# A helical minibinder against a bacterial DUF4325 domain

The surface that the binder covered on this bacterial DUF4325 domain-containing protein consisted mostly of loops: a long one near the N-terminus, a glycine-rich one leading into a helix, and the valine-rich C-terminal tail. The binder, an 86-residue miniprotein, met it with helices 1 and 4.

Target sequence: MEISILENFSEYPGLRHCKISDKSGEEFYHSVLNEKFYEVFSNDEKLIVDLDNTGGYASSFLDEAFGNLVFDFTLEKVKNKIEIISTQEPHWKDMILDKTFKEWENRRLQKVNPVVTLTHKPWYRLVENNLIKDVWESPVVV

Starting binder: MEEDEELDRLIIEELAELLGDEFDYDPDYFLDRFEDNDFTPRDLLRILKRALERHFRRHRPRRGSEKRYKWWYKQYAQIKNAIESQ

Structure prediction before any mutation:
């Protein structure tokens, strides 16, 4: 299965969180990426995410989106099923696969929950080998 | 209700990451000084604006880079609106 940020989300992807930016990494994860990864989770298919042909990215956008993916599905389940295409800016693929995946797997193991800045529809998380659809995080309360 | 204080911290984090990614600043420098009340979101936005102006003055948008200019304009405007809407 192949998706592109350009076709499935935005030509001008925003920043990390919905509270500051439209088309944020938080929005992309909860509206597109989580459900698309669920669709390939139980089969032999990979999810290909094409980053090319947008206006560019903030590192925070990509870190939020793919970091949450690792948090909800674990690195073991994600690393061999996700494929990143970023030929125009190859460093994004390197950052996601080497830095973001490692940091968010550690975050998952340390039980430091992801931050959401608005309420999202239920999304999938792997709990004790079962995919459960729920509202796992509430918006930051001040 | 102090949602504005939490929003300010989120804005500083975004600005620090942008400055670190594109202009070789140390993000932790800005985060630490924000925690010490040395910087406001407006201060960092001003730094970003100046960095963008210098970058695009020296490197006028070329064919194939017009999307990146529009992308930066959009991000700058969204952050500015978030700061000003408080």
């Amino acid at each position: 299965m192949e998706i592109s940020i350009l076709e499935n989300f935005s030509e001008y992807p925003g920043l990390r969180h919905c509270k500051i930016s439209d088309k944020s990494g938080e929005e992309f994860y909860h509206s597109v990426l989580n459900e698309k990864f669920y669709e390939v989770f139980s089969n032999d298919e990979k999810l290909i995410v094409d980053l090319d042909n947008t206006g560019g990215y903030a590192s925070s956008f990509l870190d939020e989106a793919f970091g949450n993916l690792v948090f909800d599905f674990t690195l073991e389940k994600v690393k061999n099923k996700i494929e990143i295409i970023s030929t125009q800016e190859p460093h994004w693929k390197d950052m996601i696969l080497d830095k973001t995946f490692k940091e968010w797997e550690n975050r998952r193991l340390q039980k430091v929950n992801p931050v959401v800045t608005l309420t999202h529809k239920p999304w999938y998380r792997l709990v004790e080998n079962n995919l459960i659809k729920d509202v796992w995080e509430s918006p930051v309360v001040v | 209700m102090e949602e504005d204080e939490e929003l300010d911290r989120l804005i500083i984090e975004e600005l620090a990451e942008l400055l670190g990614d594109e202009f070789d600043y140390d993000p932790d420098y800005f985060l630490d000084r924000f925690e010490d009340n040395d910087f406001t979101p407006r201060d960092l936005l001003r730094i970003l604006k100046r960095a963008l102006e210098r970058h695009f003055r020296r490197h006028r948008p070329r064919r194939g880079s017009e999307k990146r200019y529009k992308w930066w304009y959009k991000q700058y405007a969204q952050i500015k609106n978030a700061i000003e809407s408080q």

All structures and effects described here came from calculation, and none was measured at the bench. Each candidate was built on the running best and compared with it. Target residues are labelled as such, and all others belong to the binder.

## Helix 4 and the glycine-rich loop

The first candidate, E3A with W71V and K74H, was a far poorer predicted binder than the start. On helix 4, W71 had lain against target Y12 and G55 through A58, hydrogen bonding to the backbone of target P13 and G56. Valine reached only target Y12 and G55, and nearby Q75 lost its hold on target P13 and G14. H74 traded a salt bridge with target D22 for a hydrogen bond, while A3, on helix 1, only grazed the target's tail.

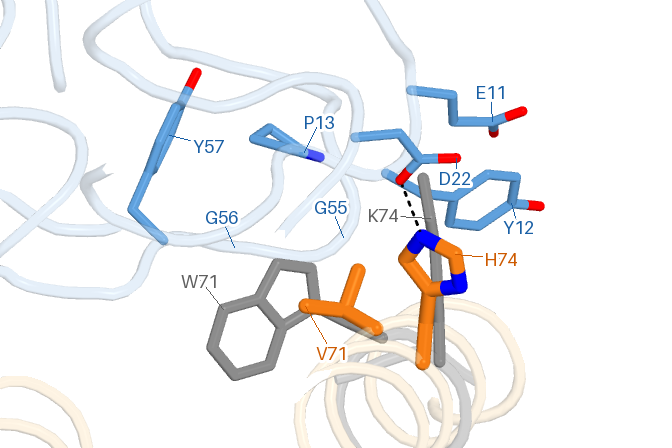
W71V and K74H near target Y12, P13, D22 and G55 to Y57, with old side chains in gray, new ones in orange and target residues in blue. The close-ups each come from a single predicted structure, whose polar contacts are dashed; the description keeps to bonds found in a majority of the models.

Combining W71V and K74H with Q78N also ranked far worse. Valine again covered little of the loop, H74 scarcely reached target Y12, and the shorter N78 lost a hydrogen bond to the backbone of target D22. Glycines leave their backbone exposed, which probably suits a broad, flat indole better than a small branched side chain.

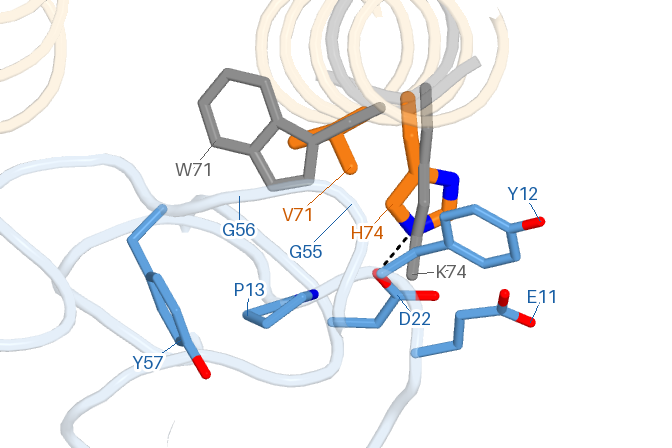
W71V and K74H beside target Y12, D22 and G55 to Y57.

With D21L, R68S and W71L, the design was less likely to bind, by the model. Leucine at 71 covered more than valine had, but could not replace tryptophan's hydrogen bonding. On helix 1, L21 gave up aspartate's bonds to the side chain and backbone of target S59. Position 68 was marginal before and after.

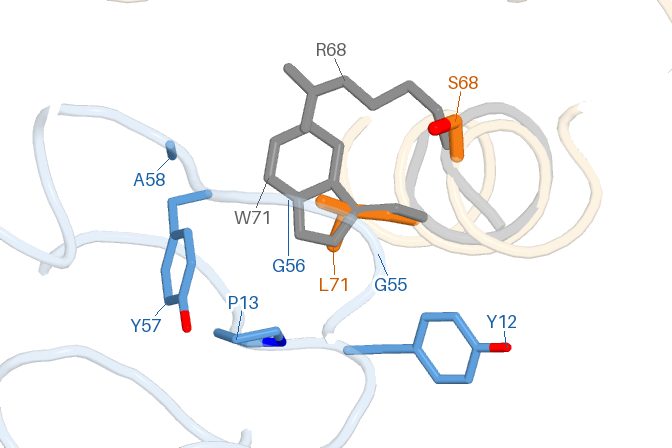
W71L and R68S near target Y12, P13 and G55 to A58.

## The acidic face of helix 1 and the adjoining loops

E3K, E14K and E17A together made a far poorer predicted binder. E14 had hydrogen bonded to target S60 and the backbone of target R16, while E17 formed a salt bridge with that arginine. All of this disappeared, as did the contact of position 3 with target V142. Making the helix more positive beside an arginine was plausibly unfavorable.

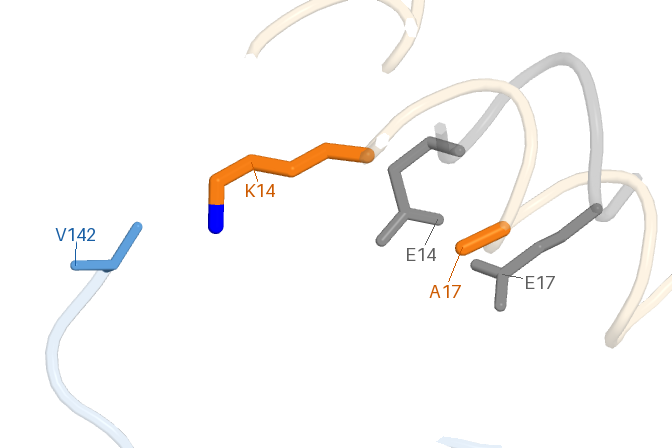
E14K and E17A with target V142, the old binder laid onto the new pose.

The pairing of N37R and W71V ranked worse. Position 37, on helix 2, made no lasting target contact in either form, so the likelier cause was valine's reduced coverage of the glycine-rich loop. Q75 again let go of target P13 and G14, and a new salt bridge from R68 to target E89 did not make up the difference.

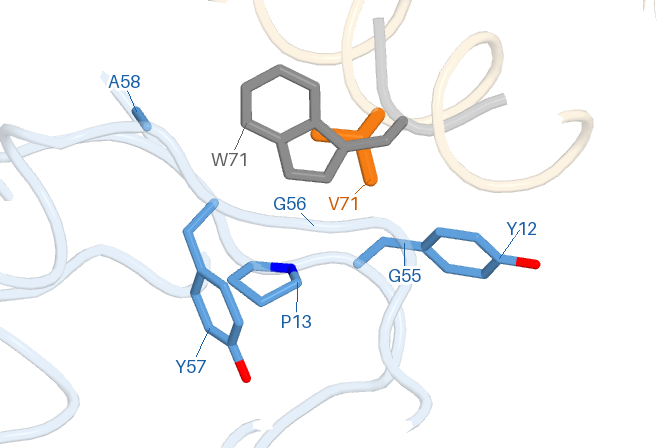
W71V against target Y12, P13 and G55 to A58.

A candidate carrying E14N, L18A and K74I was less likely to bind, by the model. N14 bonded to the backbone of target R16 and H17 but lost target S60. A18 retained little of leucine's contact with target L15, and I74 rested against target Y12 without lysine's polar bonds. Any of these losses could have contributed.

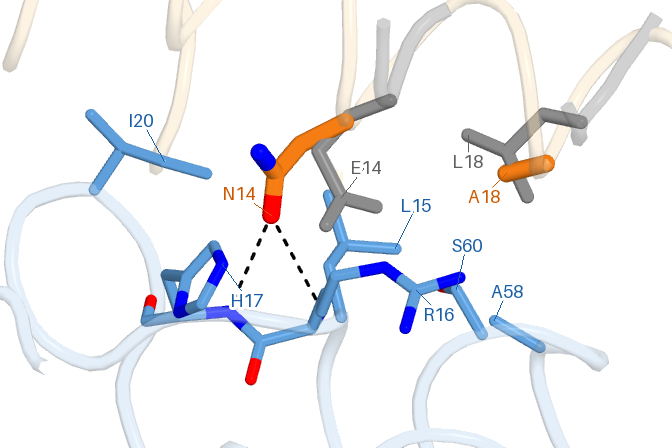
E14N and L18A among target L15, R16, H17, I20, A58 and S60.

## The target's tail and the rim of the site

E3A with L44A gave a better predicted binder and became the running best. Glutamate had leaned on target V142, whereas alanine brushed target V141 and V142, and Q78 gained a hydrogen bond to target D22. Alanine favors helices, and removing a charge beside the greasy tail may have helped. However, position 44 on helix 3 had no stable target contact, and neither change was tested alone.

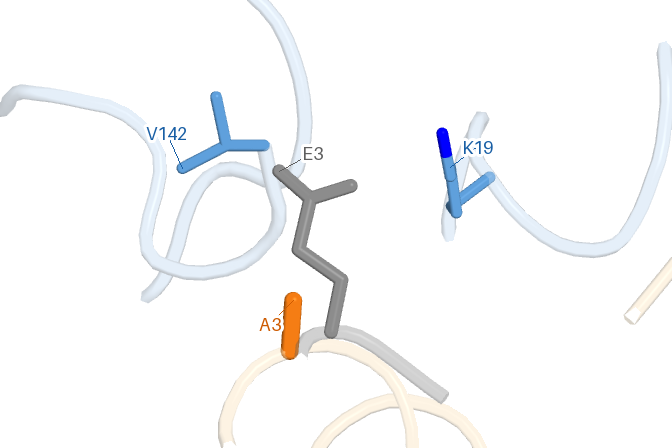
E3A near target K19 and V142.

On this new background, E6A, K67V and Q75E ranked far worse. K67 had made a salt bridge with target E11 and a hydrogen bond to the backbone of target N53, neither of which valine could form. E75 stayed against target L15 but lost the bond to the backbone of target P13, as expected when a donor amide becomes a carboxylate. A6 had only a faint contact with the tail.

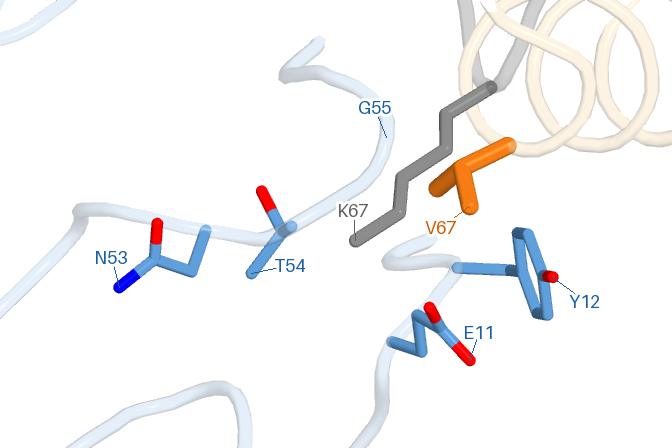
K67V beside target E11, Y12, N53, T54 and G55.

The candidate with H55R, K70R and W71V was a poorer predicted binder. R70 added a hydrogen bond to target Y12, and position 55 on helix 3 stayed clear of the target. The added bond apparently could not offset valine's smaller footprint and the accompanying loss of Q75 contacts.

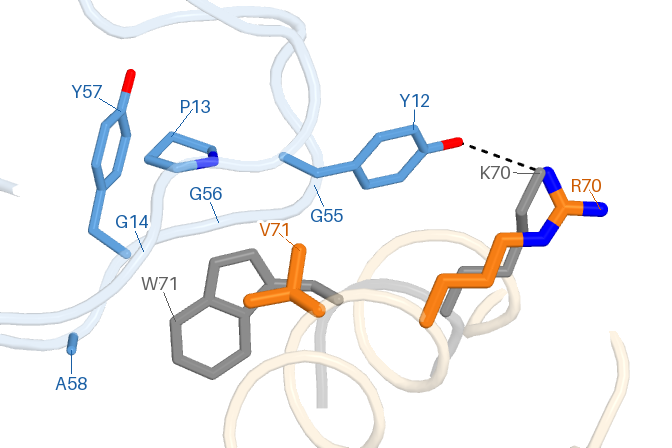
W71V and K70R near target Y12 to G14 and G55 to A58.

## The supporting helices and the centre of the site

F30Y, R33F and L52V made the design more likely to bind, by the model, and were carried forward into the running best. None of these positions on helices 2 and 3 held a target contact before or after, and the only gain was A3 settling against target V141. Better support for the binding helices is conceivable, but the contacts did not explain the result.

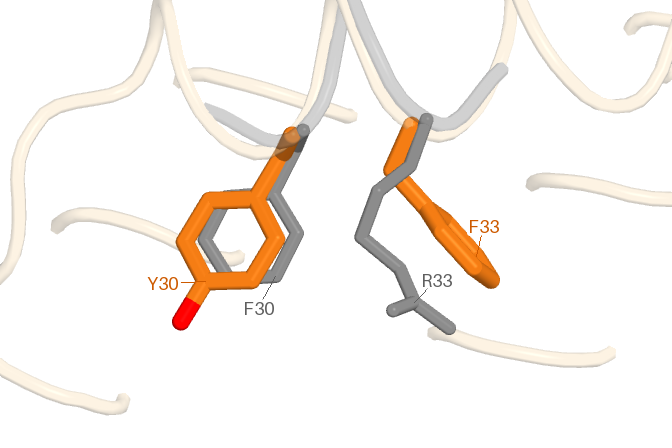
F30Y and R33F, with no target residue close enough to be drawn.

Adding H55R and W71V to that design ranked far worse. The complex could no longer be modelled reliably, so no new contacts could be read. Since position 55 had been off the interface, suspicion fell on the missing tryptophan, which had spanned both main target loops.

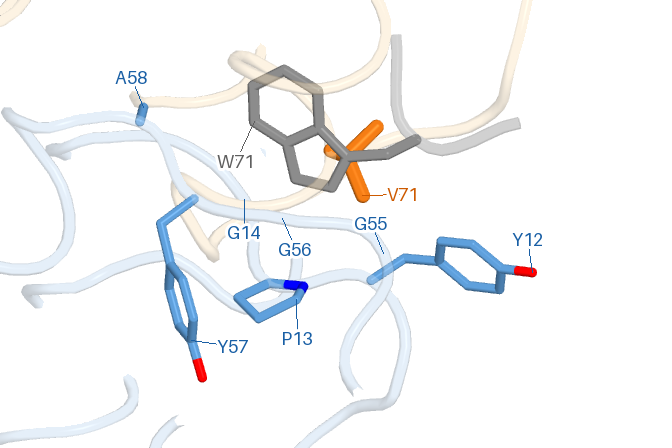
W71V by target Y12 to G14 and G55 to A58, the variant laid onto the earlier design's pose.

## Helix 1 and its neighbours across the long loop

E14F with R68E produced a far poorer predicted binder. F14 lay against target L15 and I20 but could not hydrogen bond to target R16 or S60, while position 68 remained peripheral. The binder shifted, and A3 and E6 left the tail. Hydrophobic contact seemed a poor substitute for the polar bonds at 14.

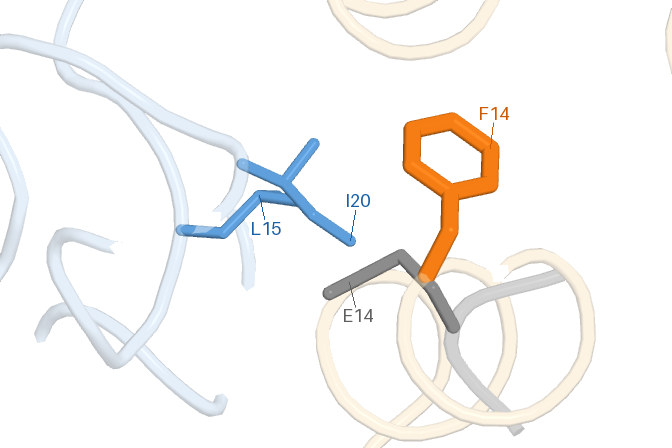
E14F with target L15 and I20, the old binder laid onto the new pose.

With E17N, P61A and I79L, the candidate was far less likely to bind, by the model. The shorter, neutral N17 lost the salt bridge to target R16, the clearest change at the interface. L79 touched target L15 just as isoleucine had. Position 61 sat in a binder loop away from the target, though removing its proline could have loosened the fold.

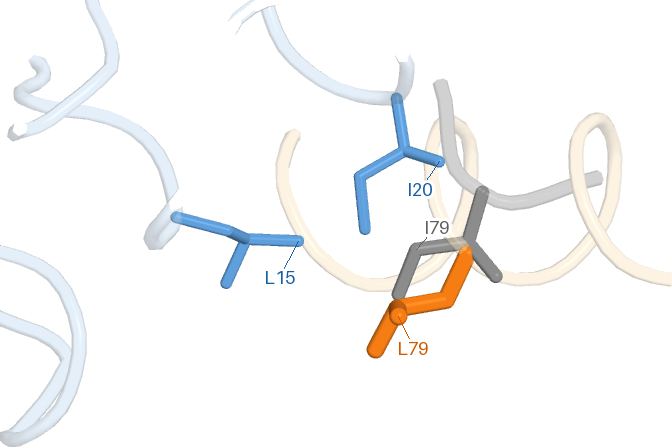
I79L beside target L15 and I20.

L10F and E14D ranked far worse. F10 turned leucine's glancing contacts into firmer ones with target H17 and V115, while L7 lost target K19. D14 kept the charge and the bond to target S60, but not the bond to the backbone of target R16. This suggested that glutamate's length mattered, although the bulky F10 may also have been costly.

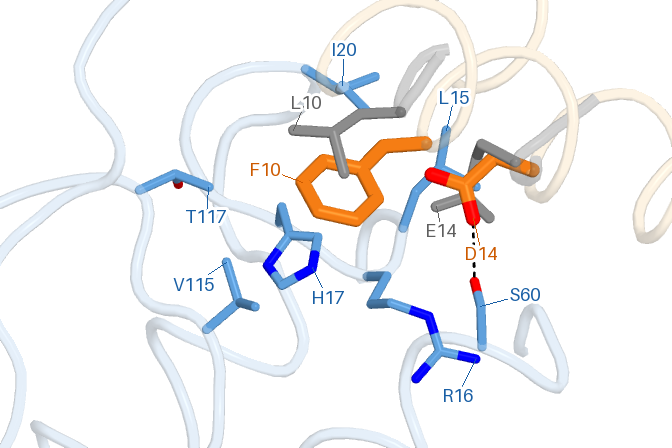
E14D and L10F among target L15 to H17, I20, S60, V115 and T117.

The combination of A3L and D21S was a far poorer predicted binder, and no dependable binding mode emerged. A3 had sat against target V141 and V142, where leucine might have been too large. D21 had bonded to target S59 at the start of a helix, where exposed backbone NH groups typically welcome a carboxylate, and serine may have been too short and weak an acceptor.

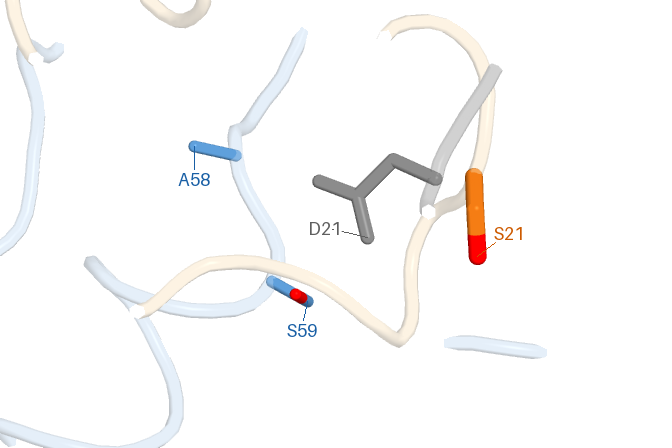
D21S by target A58 and S59, the variant laid onto the earlier design's pose.

## Both flanks of the site

E17N, W71V and K74H left the design far less likely to bind, by the model, with its placement on the target uncertain. The changes removed the salt-bridge partner of target R16 and the central tryptophan at once. K74 had only skimmed target Y12 in the running best, so its replacement probably mattered less.

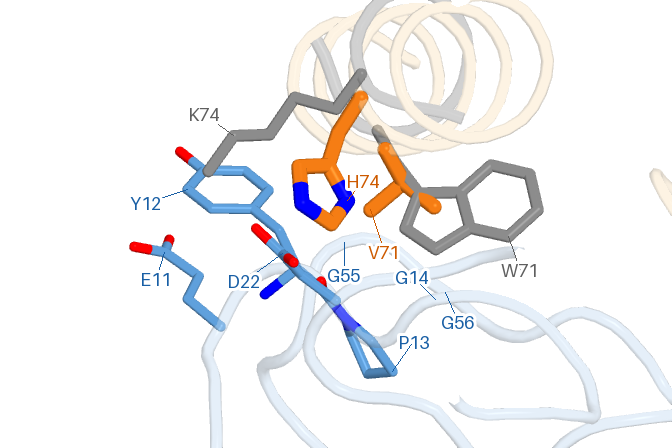
W71V and K74H near target Y12, P13, D22, G55 and G56.

A candidate with L10P, E14D and R68K ranked far worse. Proline probably disrupted helix 1, and neither P10 nor D14 held on to the target. K68 gained a salt bridge with target E89 and a bond to the backbone of target G55, but in a shifted pose that had released the tail.

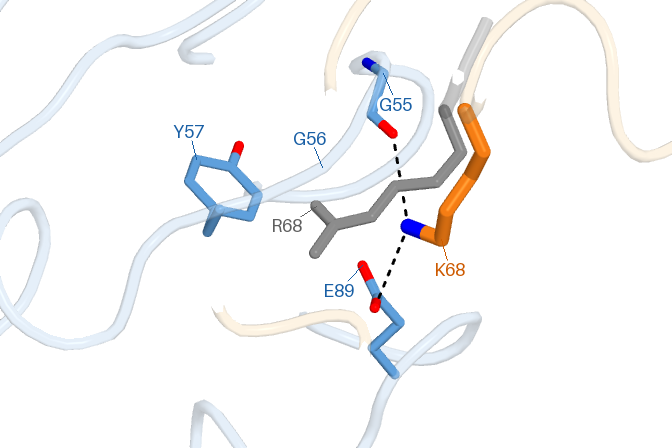
R68K near target G55 to Y57 and E89.

## The resulting complex

The best design overall carried E3A, F30Y, R33F, L44A and L52V. It was a better predicted binder than the start, and its interface was modelled with confidence.

Final binder: MEADEELDRLIIEELAELLGDEFDYDPDYYLDFFEDNDFTPRDALRILKRAVERHFRRHRPRRGSEKRYKWWYKQYAQIKNAIESQ

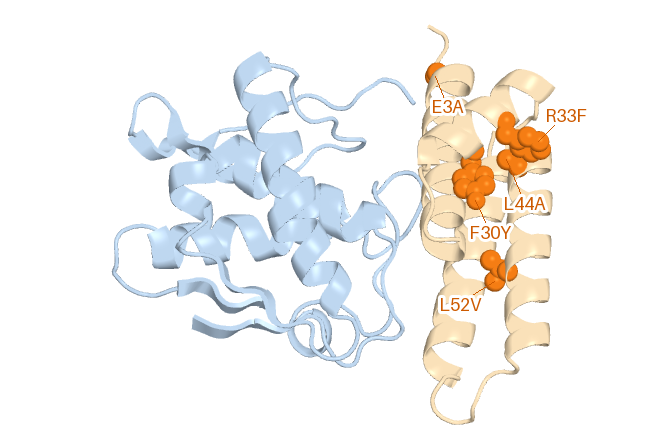
The whole final complex, with the target in pale blue, the binder in pale orange and the side chains that differ from the start as orange spheres.

## What this target wants

The predictions favored keeping the original interface and making changes at its edge or behind it. Because changes always came in groups, the preferences at single positions are inferences.

On helix 4, they favored tryptophan at 71, covering target Y12, P13 and G55 through A58 while bonding to exposed backbone. Beside it, they favored lysine at 67 for target E11 and N53, and neutral glutamines at 75 and 78 along the long loop.

On helix 1, they favored glutamate at 14 for target S60 and the R16 backbone, glutamate at 17 for the R16 side chain, and aspartate at 21 for target S59. Hydrophobic I11 covered target I20, L18 joined helix 4's I79 at target L15, and a small alanine at 3 suited the valine tail.

The predictions disfavored smaller aliphatic residues at 71, shortening, neutralizing or reversing the acids at 14, 17 and 21, and proline within helix 1. New contacts at 10, 68 or 70 never rescued a candidate that had weakened these central interactions.